# Fitting a nanobody to the end of a flavodoxin helix

The surface this nanobody covers lies at the C-terminal end of a flavodoxin from Caballeronia. There, a helix presents a tryptophan among several glutamates, putting a large aromatic ring in a negatively charged setting. A neighbouring loop offers small and polar side chains, along with its backbone.

The target sequence: MSRVLIVYFSRTGATRRVAAALATTLHADVEEIIDRSDRSGTLGILRCVLDSVMRRSASVEPMRHDLSAYQMVVIGSPVWAGRVSAPVRAWLATHRRRLPRVALFCTLAGRSSESALKELCELAAKQPVARCAISQRNAPQGEESRALNLFAQRIERTLAHIEEIEWAA

The starting nanobody (VHH): QVQLQESGGGLVQSGGSLRLSCAASRNISGFYAMGWYRQAPGNQRELVASIFSSGSTEYVDSVKGRFTISRDIAENTVYLQMNSLNPEDTAVYYCKGAYWYGGRNQIYWGKGTQVTVSS

This is the structural model for those sequences.
């Protein structure tokens, strides 16, 4: 049984790729948020962007994993127009009261923006143990891997520290 | 719901060795930590050795270099190899396991096994 669950939404696959890499490093379970809306095609893409800009929620499928079985939940969202995706917003609105410790990441095509990470923190209603923004822009080779490795190391160190405290108590 | 059963205790001469085993009724890979405590008559129970899910180990100073904690996930068992025993090691040894569930630290104890070291 894993100590960590990674919960994410992905439309184009970028967030899914990052989630998969993190899952390997952290030995984590993974759950993809499934948007019930049909958002395929050009109209679906435009609707995803508009929903993000308007801060709308989406209808998402119920979780398969039990949040209470994990010490930490890592939440990942694509960012469109500087905003958290609607499926992640909906998921957090439904589940934030049951979250244990959290870590947050986002994926974006442009320059990094603190606003999306700040929005994730606000939606989760928790101070994350780590935050990471992954830009798909023309970054030098290896910067994505380094950022992910530092993010994962922070999570692992925090978990180890928590476990030592809980053990001694 | 989780049961821990110690074995391997007994009487041993000073300088001797014993190996304690703690068998769990559930998969020990789910515990974030397991370990051994001991209690001599009239004393408080003290931590002896810990093993964390990371594989990291910790020991009380008085046993460093003499005791080794290990685990076998396939057998659901945690071991304490005790070498160079002396009469001060005489105690009831308890296995402890901890896991996280429901936002709470879940702690389980074994019933204990007696270790007696004669001079």
């Amino acid at each position: 049984m894993s100590r960590v669950l990674i919960v994410y939404f992905s439309r184009t696959g970028a967030t899914r790729r990052v989630a998969a890499a993190l899952a390997t490093t952290l030995h984590a379970d993974v759950e993809e948020i499934i948007d019930r809306s049909d958002r395929s095609g050009t109209l679906g893409i435009l609707r995803c962007v508009l929903d993000s800009v308007m801060r709308r929620s989406a209808s998402v499928e119920p979780m398969r994993h039990d949040l209470s079985a994990y010490q930490m939940v890592v939440i990942g969202s694509p960012v469109w127009a500087g905003r958290v995706s609607a499926p992640v917003r909906a998921w957090l609105a439904t589940h934030r009261r049951r979250l244990p410790r959290v870590a947050l990441f986002c994926t974006l095509a442009g320059r990094s923006s603190e606003s999306a990470l700040k929005e994730l923190c606000e939606l989760a209603a928790k101070q994350p143990v780590a935050r990471c923004a992954i830009s798909q822009r023309n970054a030098p080779q290896g910067e994505e891997s380094r950022a992910l490795n530092l993010f994962a190391q922070r999570i692992e160190r925090t978990l180890a520290h928590i476990e030592e405290i809980e053990w001694a108590a | 719901q989780v049961q821990l059963q110690e074995s391997g205790g007994g009487l041993v001469q000073s300088g001797g060795s014993l190996r304690l085993s703690c068998a769990a009724s559930r998969n020990i890979s789910g515990f974030y930590a397991m370990g051994w405590y001991r209690q001599a008559p009239g004393n408080q129970r003290e931590l002896v050795a810990s093993i964390f899910s990371s594989g990291s180990t910790e020991y009380v100073d008085s046993v460093k270099g003499r005791f080794t904690i290990s685990r076998d996930i396939a057998e659901n068992t945690v071991y304490l190899q005790m070498n160079s025993l002396n009469p001060e090691d005489t105690a009831v040894y308890y296995c402890k396991g901890a896991y996280w569930y429901g936002g709470r630290n879940q702690i389980y104890w074994g019933k204990g096994t007696q270790v007696t070291v004669s001079s």

Numbering runs sequentially along each chain and follows no antibody scheme. All structures and effects here are computed, not measured: each outcome comes from comparing predicted interfaces. Every variant is built on and judged against the best design so far, called the reference.

At the start, binder residues Y32 and A33 in CDR1, S50 and F52 in CDR2, and K96 and A98 in CDR3 surround the target's W167. CDR3 also reaches the target's Q71 and E166.

## The loops around the target's W167

The first variant combines Y32H and N105E. The binder's Y32 rests against the target's E163 and W167, while N105 lies on the target's E166 and hydrogen bonds to its backbone. Computed binding goes down sharply, and the model finds no reliable placement for the nanobody. Histidine offers a smaller ring, and glutamate brings negative charge toward an acidic helix. Either could be responsible.

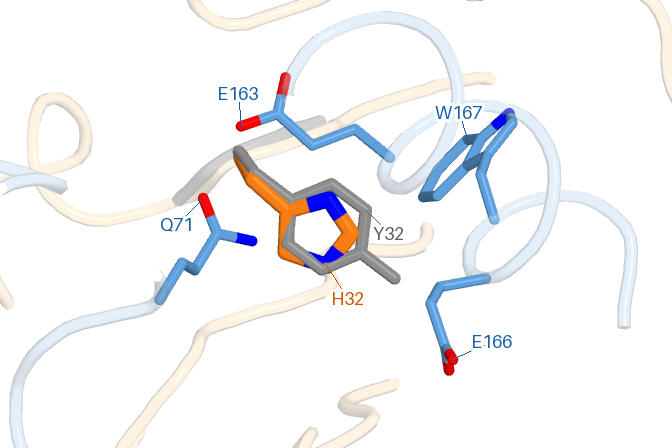
Y32H, laid onto the reference's pose near target Q71, E163, E166 and W167, with the old side chain gray, the new one orange and target residues blue. Only one of the repeated predictions is pictured each time, with dashes for its possible hydrogen bonds; only those that persist from model to model count as bonds in the text.

Next come Y32L, S50Y and K96S. All the original residues touch the target's W167, with S50 hydrogen bonding to it and K96 to its backbone. The combination is predicted to be very harmful, and the binding position becomes uncertain. Tyrosine may crowd the space around the tryptophan, while serine probably cannot match lysine's reach, but the effects cannot be separated.

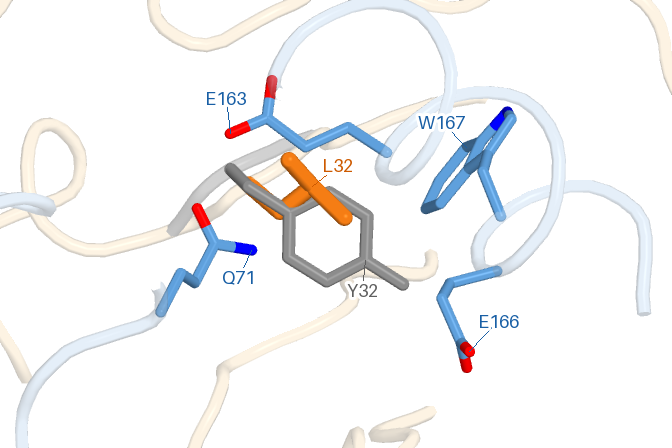
Y32L, laid onto the reference's pose, with target Q71, E163, E166 and W167.

Another variant pairs Y32G with M34I and G102L. Beside Y32's contacts with the helix, the binder's M34 only grazes the target's W167, and G102 grazes the target's S68. These edits are predicted to impair binding, and no dependable pose emerges. Losing the whole tyrosine side chain is a plausible cause, though the other edits could alter loop shape.

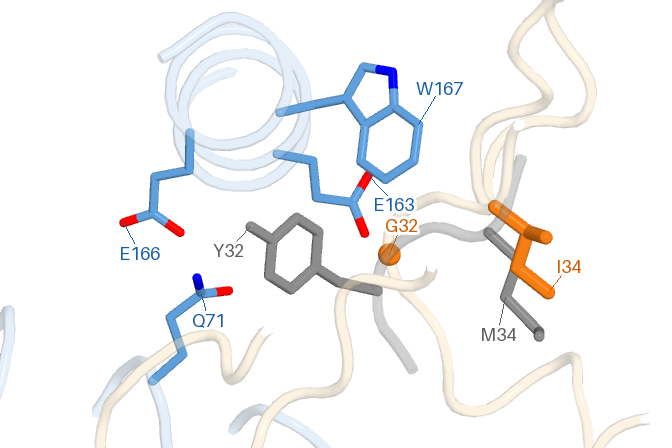
Y32G and M34I, with target Q71, E163, E166 and W167.

G102N changes only that CDR3 glycine at the edge of the target's S68. It is predicted to be harmless, with computed binding about the same. The asparagine makes no lasting contact with the target, suggesting room for a side chain but little to gain from this one. The starting design remains the reference.

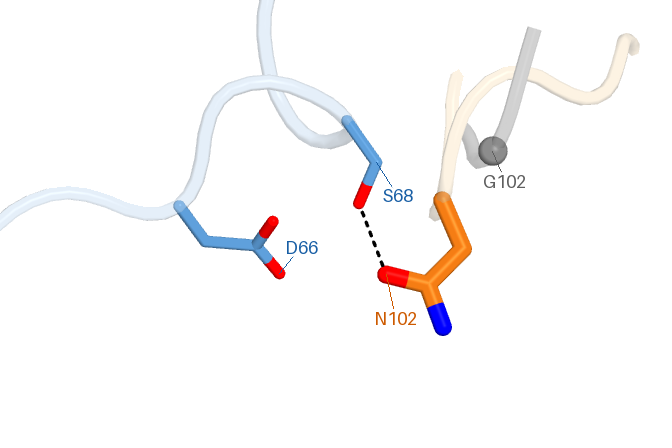
G102N, with target D66 and S68.

## CDR1, CDR2 and the acidic helix

S29E, Y32E and F52L arrive together. The binder's S29 brushes the target's M1, Y32 lies on the helix, and F52 presses against the target's E164 and W167. Computed binding falls steeply, leaving no trustworthy pose. The variant removes aromatic surface and adds negative charge near a glutamate-rich patch, and both changes could contribute.

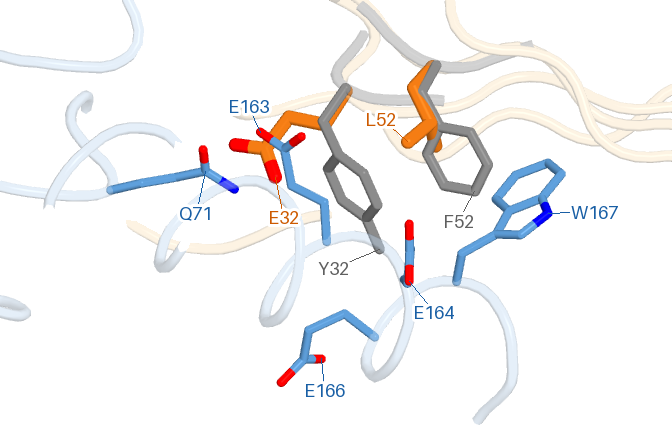
Y32E and F52L, laid onto the reference's pose, with target Q71, E163, E164, E166 and W167.

S56K in CDR2 and Y99L in CDR3 replace residues that have no consistent contact with the target. The pair is predicted to improve binding and becomes the new reference. K56 forms a salt bridge with the target's E164, while L99 stays out of steady contact. Pairing a positive side chain with the acidic helix is the likelier explanation, although an indirect effect of L99 cannot be excluded.

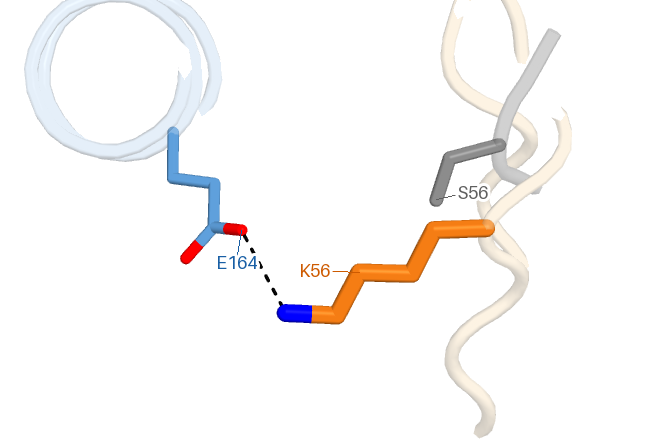
S56K, with target E164.

## CDR3 between the helix and the neighbouring loop

Y32H returns, now with W100L. In this reference, the binder's Y32 sits against the target's E163 and W100 against the target's Q71. The edits are predicted to impair binding severely, and the model cannot settle on a pose. Both shrink a broad aromatic side chain, so lost packing is a reasonable guess, without showing which ring matters more.

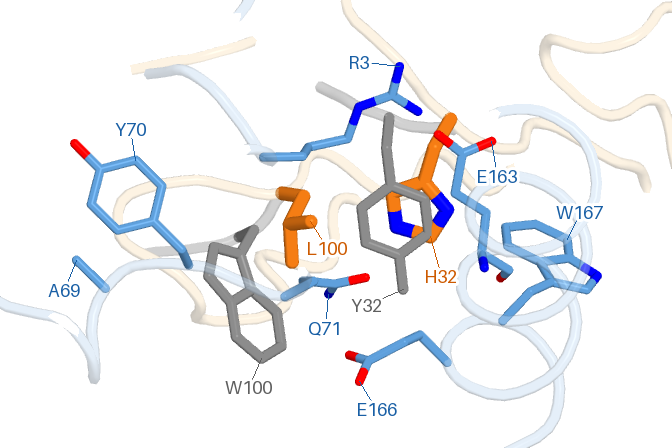
W100L and Y32H, with target residues including A69, Y70, Q71, E163 and E166.

The next variant carries E58Q, G103K and N105E. The binder's E58 sits near the like-charged target E164, G103 skims the target's S68 and A69, and N105 now only brushes the target's E166. Computed binding goes down. Q58 removes one clash of charges, but E105 creates another with the target's E166, and the binder's K96 loses its hydrogen bond to the target's W167 backbone. New hydrogen bonds, from the backbone of K103 to that of target S68 and from the backbone of G102 to target Q71, apparently do not compensate.

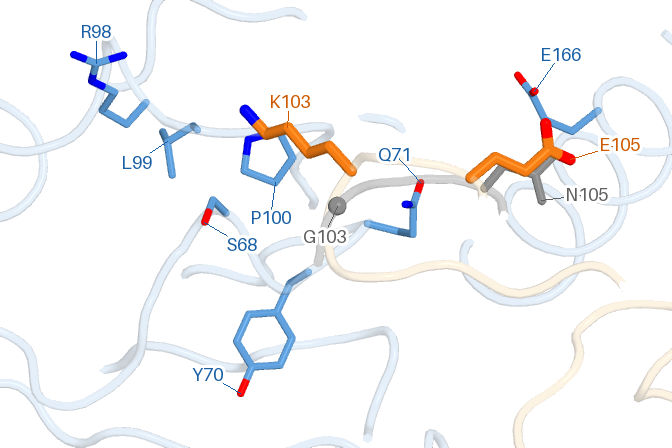
G103K and N105E, with target residues including S68, Y70, Q71 and E166.

N105H alone alters that same light contact with the target's E166. The edit is predicted to be helpful and is carried forward. H105 packs against E166, and the binder's G102 gains a backbone-to-backbone hydrogen bond with the target's S68. Histidine probably suits the spot because it supplies a flat, polar ring without glutamate's negative charge.

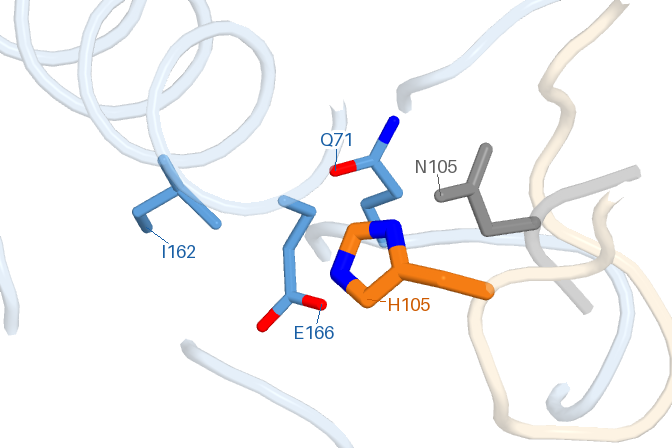
N105H, with target Q71, I162 and E166.

## The pocket for the target's tryptophan

Y32V, G35R and F52Q change the lining of this pocket. The binder's Y32 contacts the target's E163, G35 lightly touches W167, and F52 covers E164 and W167. Computed binding drops a long way, with no convincing placement of the nanobody. Arginine might seem suited to an acidic target, but here it could fill space that the tryptophan needs. The loss of both aromatic rings is an equally plausible cause.

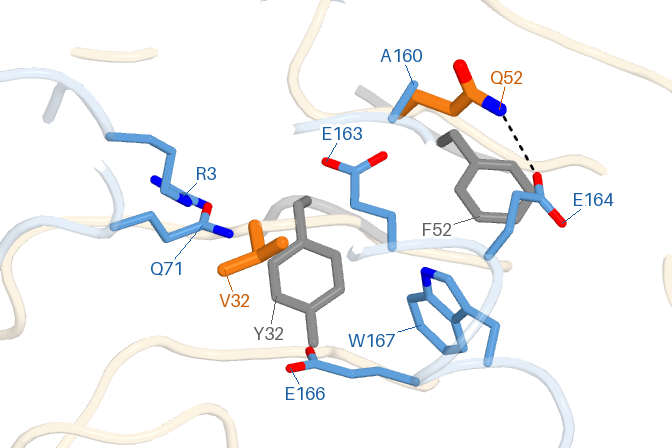
Y32V and F52Q, with target residues including E163, E164, E166 and W167.

S29T, S50K and K56F follow. The binder's S29 grazes the target's M1, S50 touches and hydrogen bonds to W167, and K56 holds the salt bridge to E164. Computed binding goes up, and all three edits enter the reference.

K50 takes over the salt bridge while also packing against the target's W167, a dual role suited to lysine's charged tip and long hydrocarbon stem. F56 has no steady contact, and T29 still only grazes M1. The binder's framework Y37 gains a hydrogen bond to W167 and F52 now packs against E163, while G102 loses its bond to S68. Relocating the lysine looks like the main benefit, though it is not tested alone.

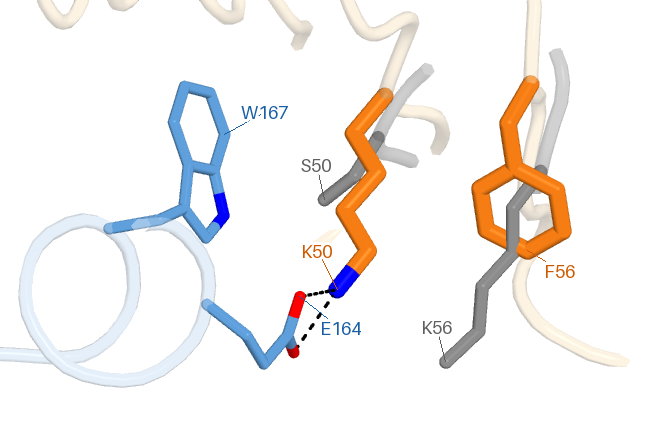
S50K and K56F, with target E164 and W167.

G30S, G97D and A98M all enlarge small residues. The binder's G30 is in marginal contact with the target's M1, G97 skims W167, and A98 sits against that tryptophan. The set is predicted to be strongly harmful. M98 packs on the target's E166 and W167, and H105 gains a hydrogen bond to Q71, while S30 and D97 make no stable contact. These contacts do not explain the drop, which might reflect crowding, loop strain or the added negative charge.

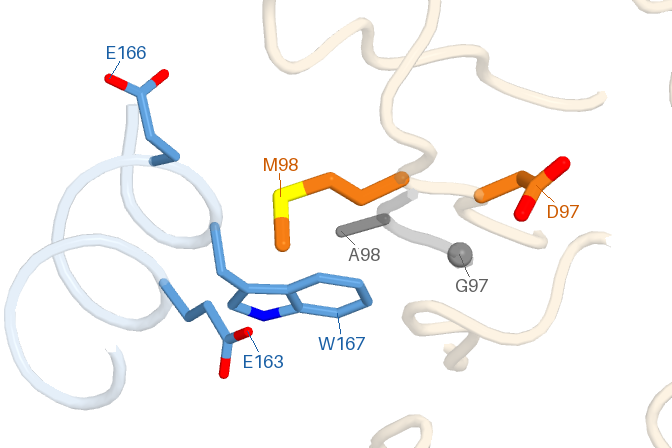
A98M and G97D, with target E163, E166 and W167.

Another combination is Y32E, G35S and K50H. The binder's Y32 rests on the target's E163, G35 borders W167, and K50 engages both E164 and W167. Computed binding goes down heavily, and the pose is no longer well defined. Glutamate at 32 may repel the helix, and the shorter, mostly uncharged histidine is unlikely to preserve the salt bridge. The part played by G35S is unknown.

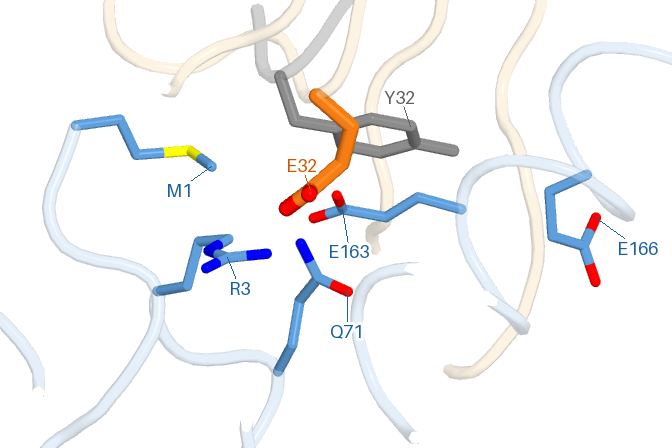
Y32E, laid onto the reference's pose, with target M1, R3, Q71, E163 and E166.

## The far side of CDR3

G103F replaces a binder glycine that just reaches the target's S68. This single edit is predicted to impair binding greatly, and no reliable pose remains. So light a contact hardly accounts for the loss. The loop may need glycine's flexibility or small size here, which would also fit the earlier decline in the variant containing G103K.

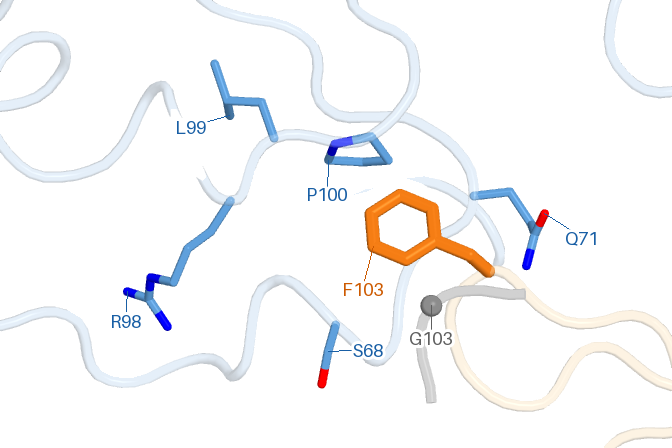
G103F, with target S68, Q71, R98, L99 and P100.

H105N restores the starting residue at a position where histidine now packs against the target's I162 and E166. It is predicted to be harmful. N105 touches E166 and hydrogen bonds with it, including through the target's backbone, but no longer packs on I162. Elsewhere, the binder's Y32 gains packing and a hydrogen bond with W167, while W100 loses its bond to the target's S68 backbone. The ring's packing seems more valuable than the added hydrogen bonds, consistent with the earlier N105H result.

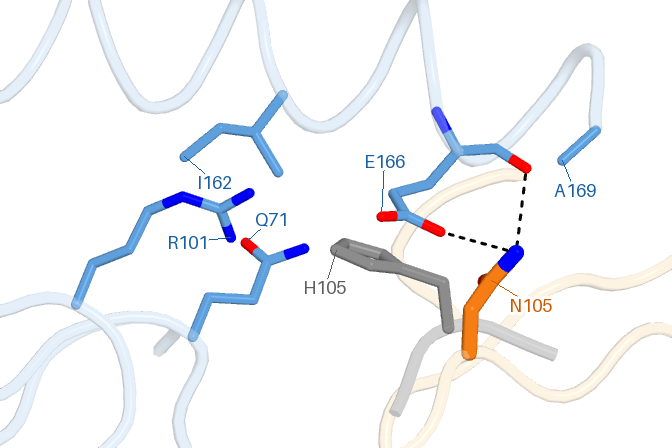
H105N, with target Q71, R101, I162, E166 and A169.

## What this surface asks of a binder

The best design carries S29T, S50K, S56F, Y99L and N105H relative to the start. Its computed binding is far better, although the predicted interface is only moderately confident.

Its sequence: QVQLQESGGGLVQSGGSLRLSCAASRNITGFYAMGWYRQAPGNQRELVAKIFSSGFTEYVDSVKGRFTISRDIAENTVYLQMNSLNPEDTAVYYCKGALWYGGRHQIYWGKGTQVTVSS

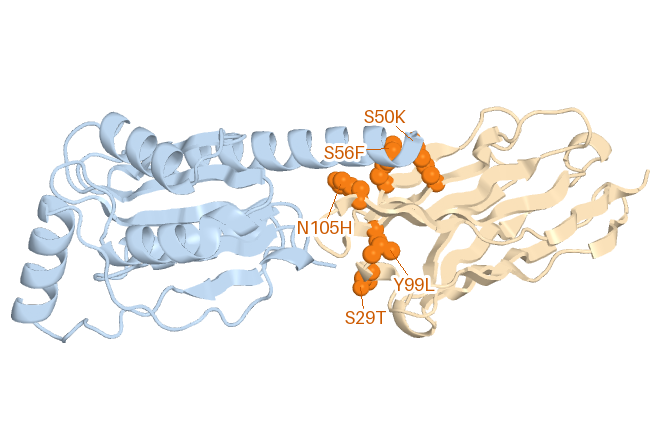
The whole final complex, with the target pale blue, the binder pale orange and side chains that differ from the start as orange spheres.

The predictions favor a close-fitting pocket for the target's W167. In the binder, small A33 and A98 lie against it, Y37 hydrogen bonds to it, and K96 holds its backbone. They also favor a positive side chain within reach of the target's E164, best supplied here by K50, which packs on the tryptophan too.

Rings carry much of the remaining interface. The binder's Y32 and F52 cover the target's E163, H105 covers I162 and E166, and W100 lies along A69, Y70 and Q71 while hydrogen bonding to the backbone of S68 and Y70. Only histidine at 105 is supported by single edits. Every variant that replaces Y32, F52 or W100 loses its pose, but each also contains other changes.

The predictions argue against a bulky ring in place of the binder's G103 and, less directly, against crowding the tryptophan pocket or adding acidic residues near the helix. Extra hydrogen bonds alone are no guarantee of improvement. The designs that fare best in the model keep their aromatic packing and meet the target's glutamates with a well-placed lysine.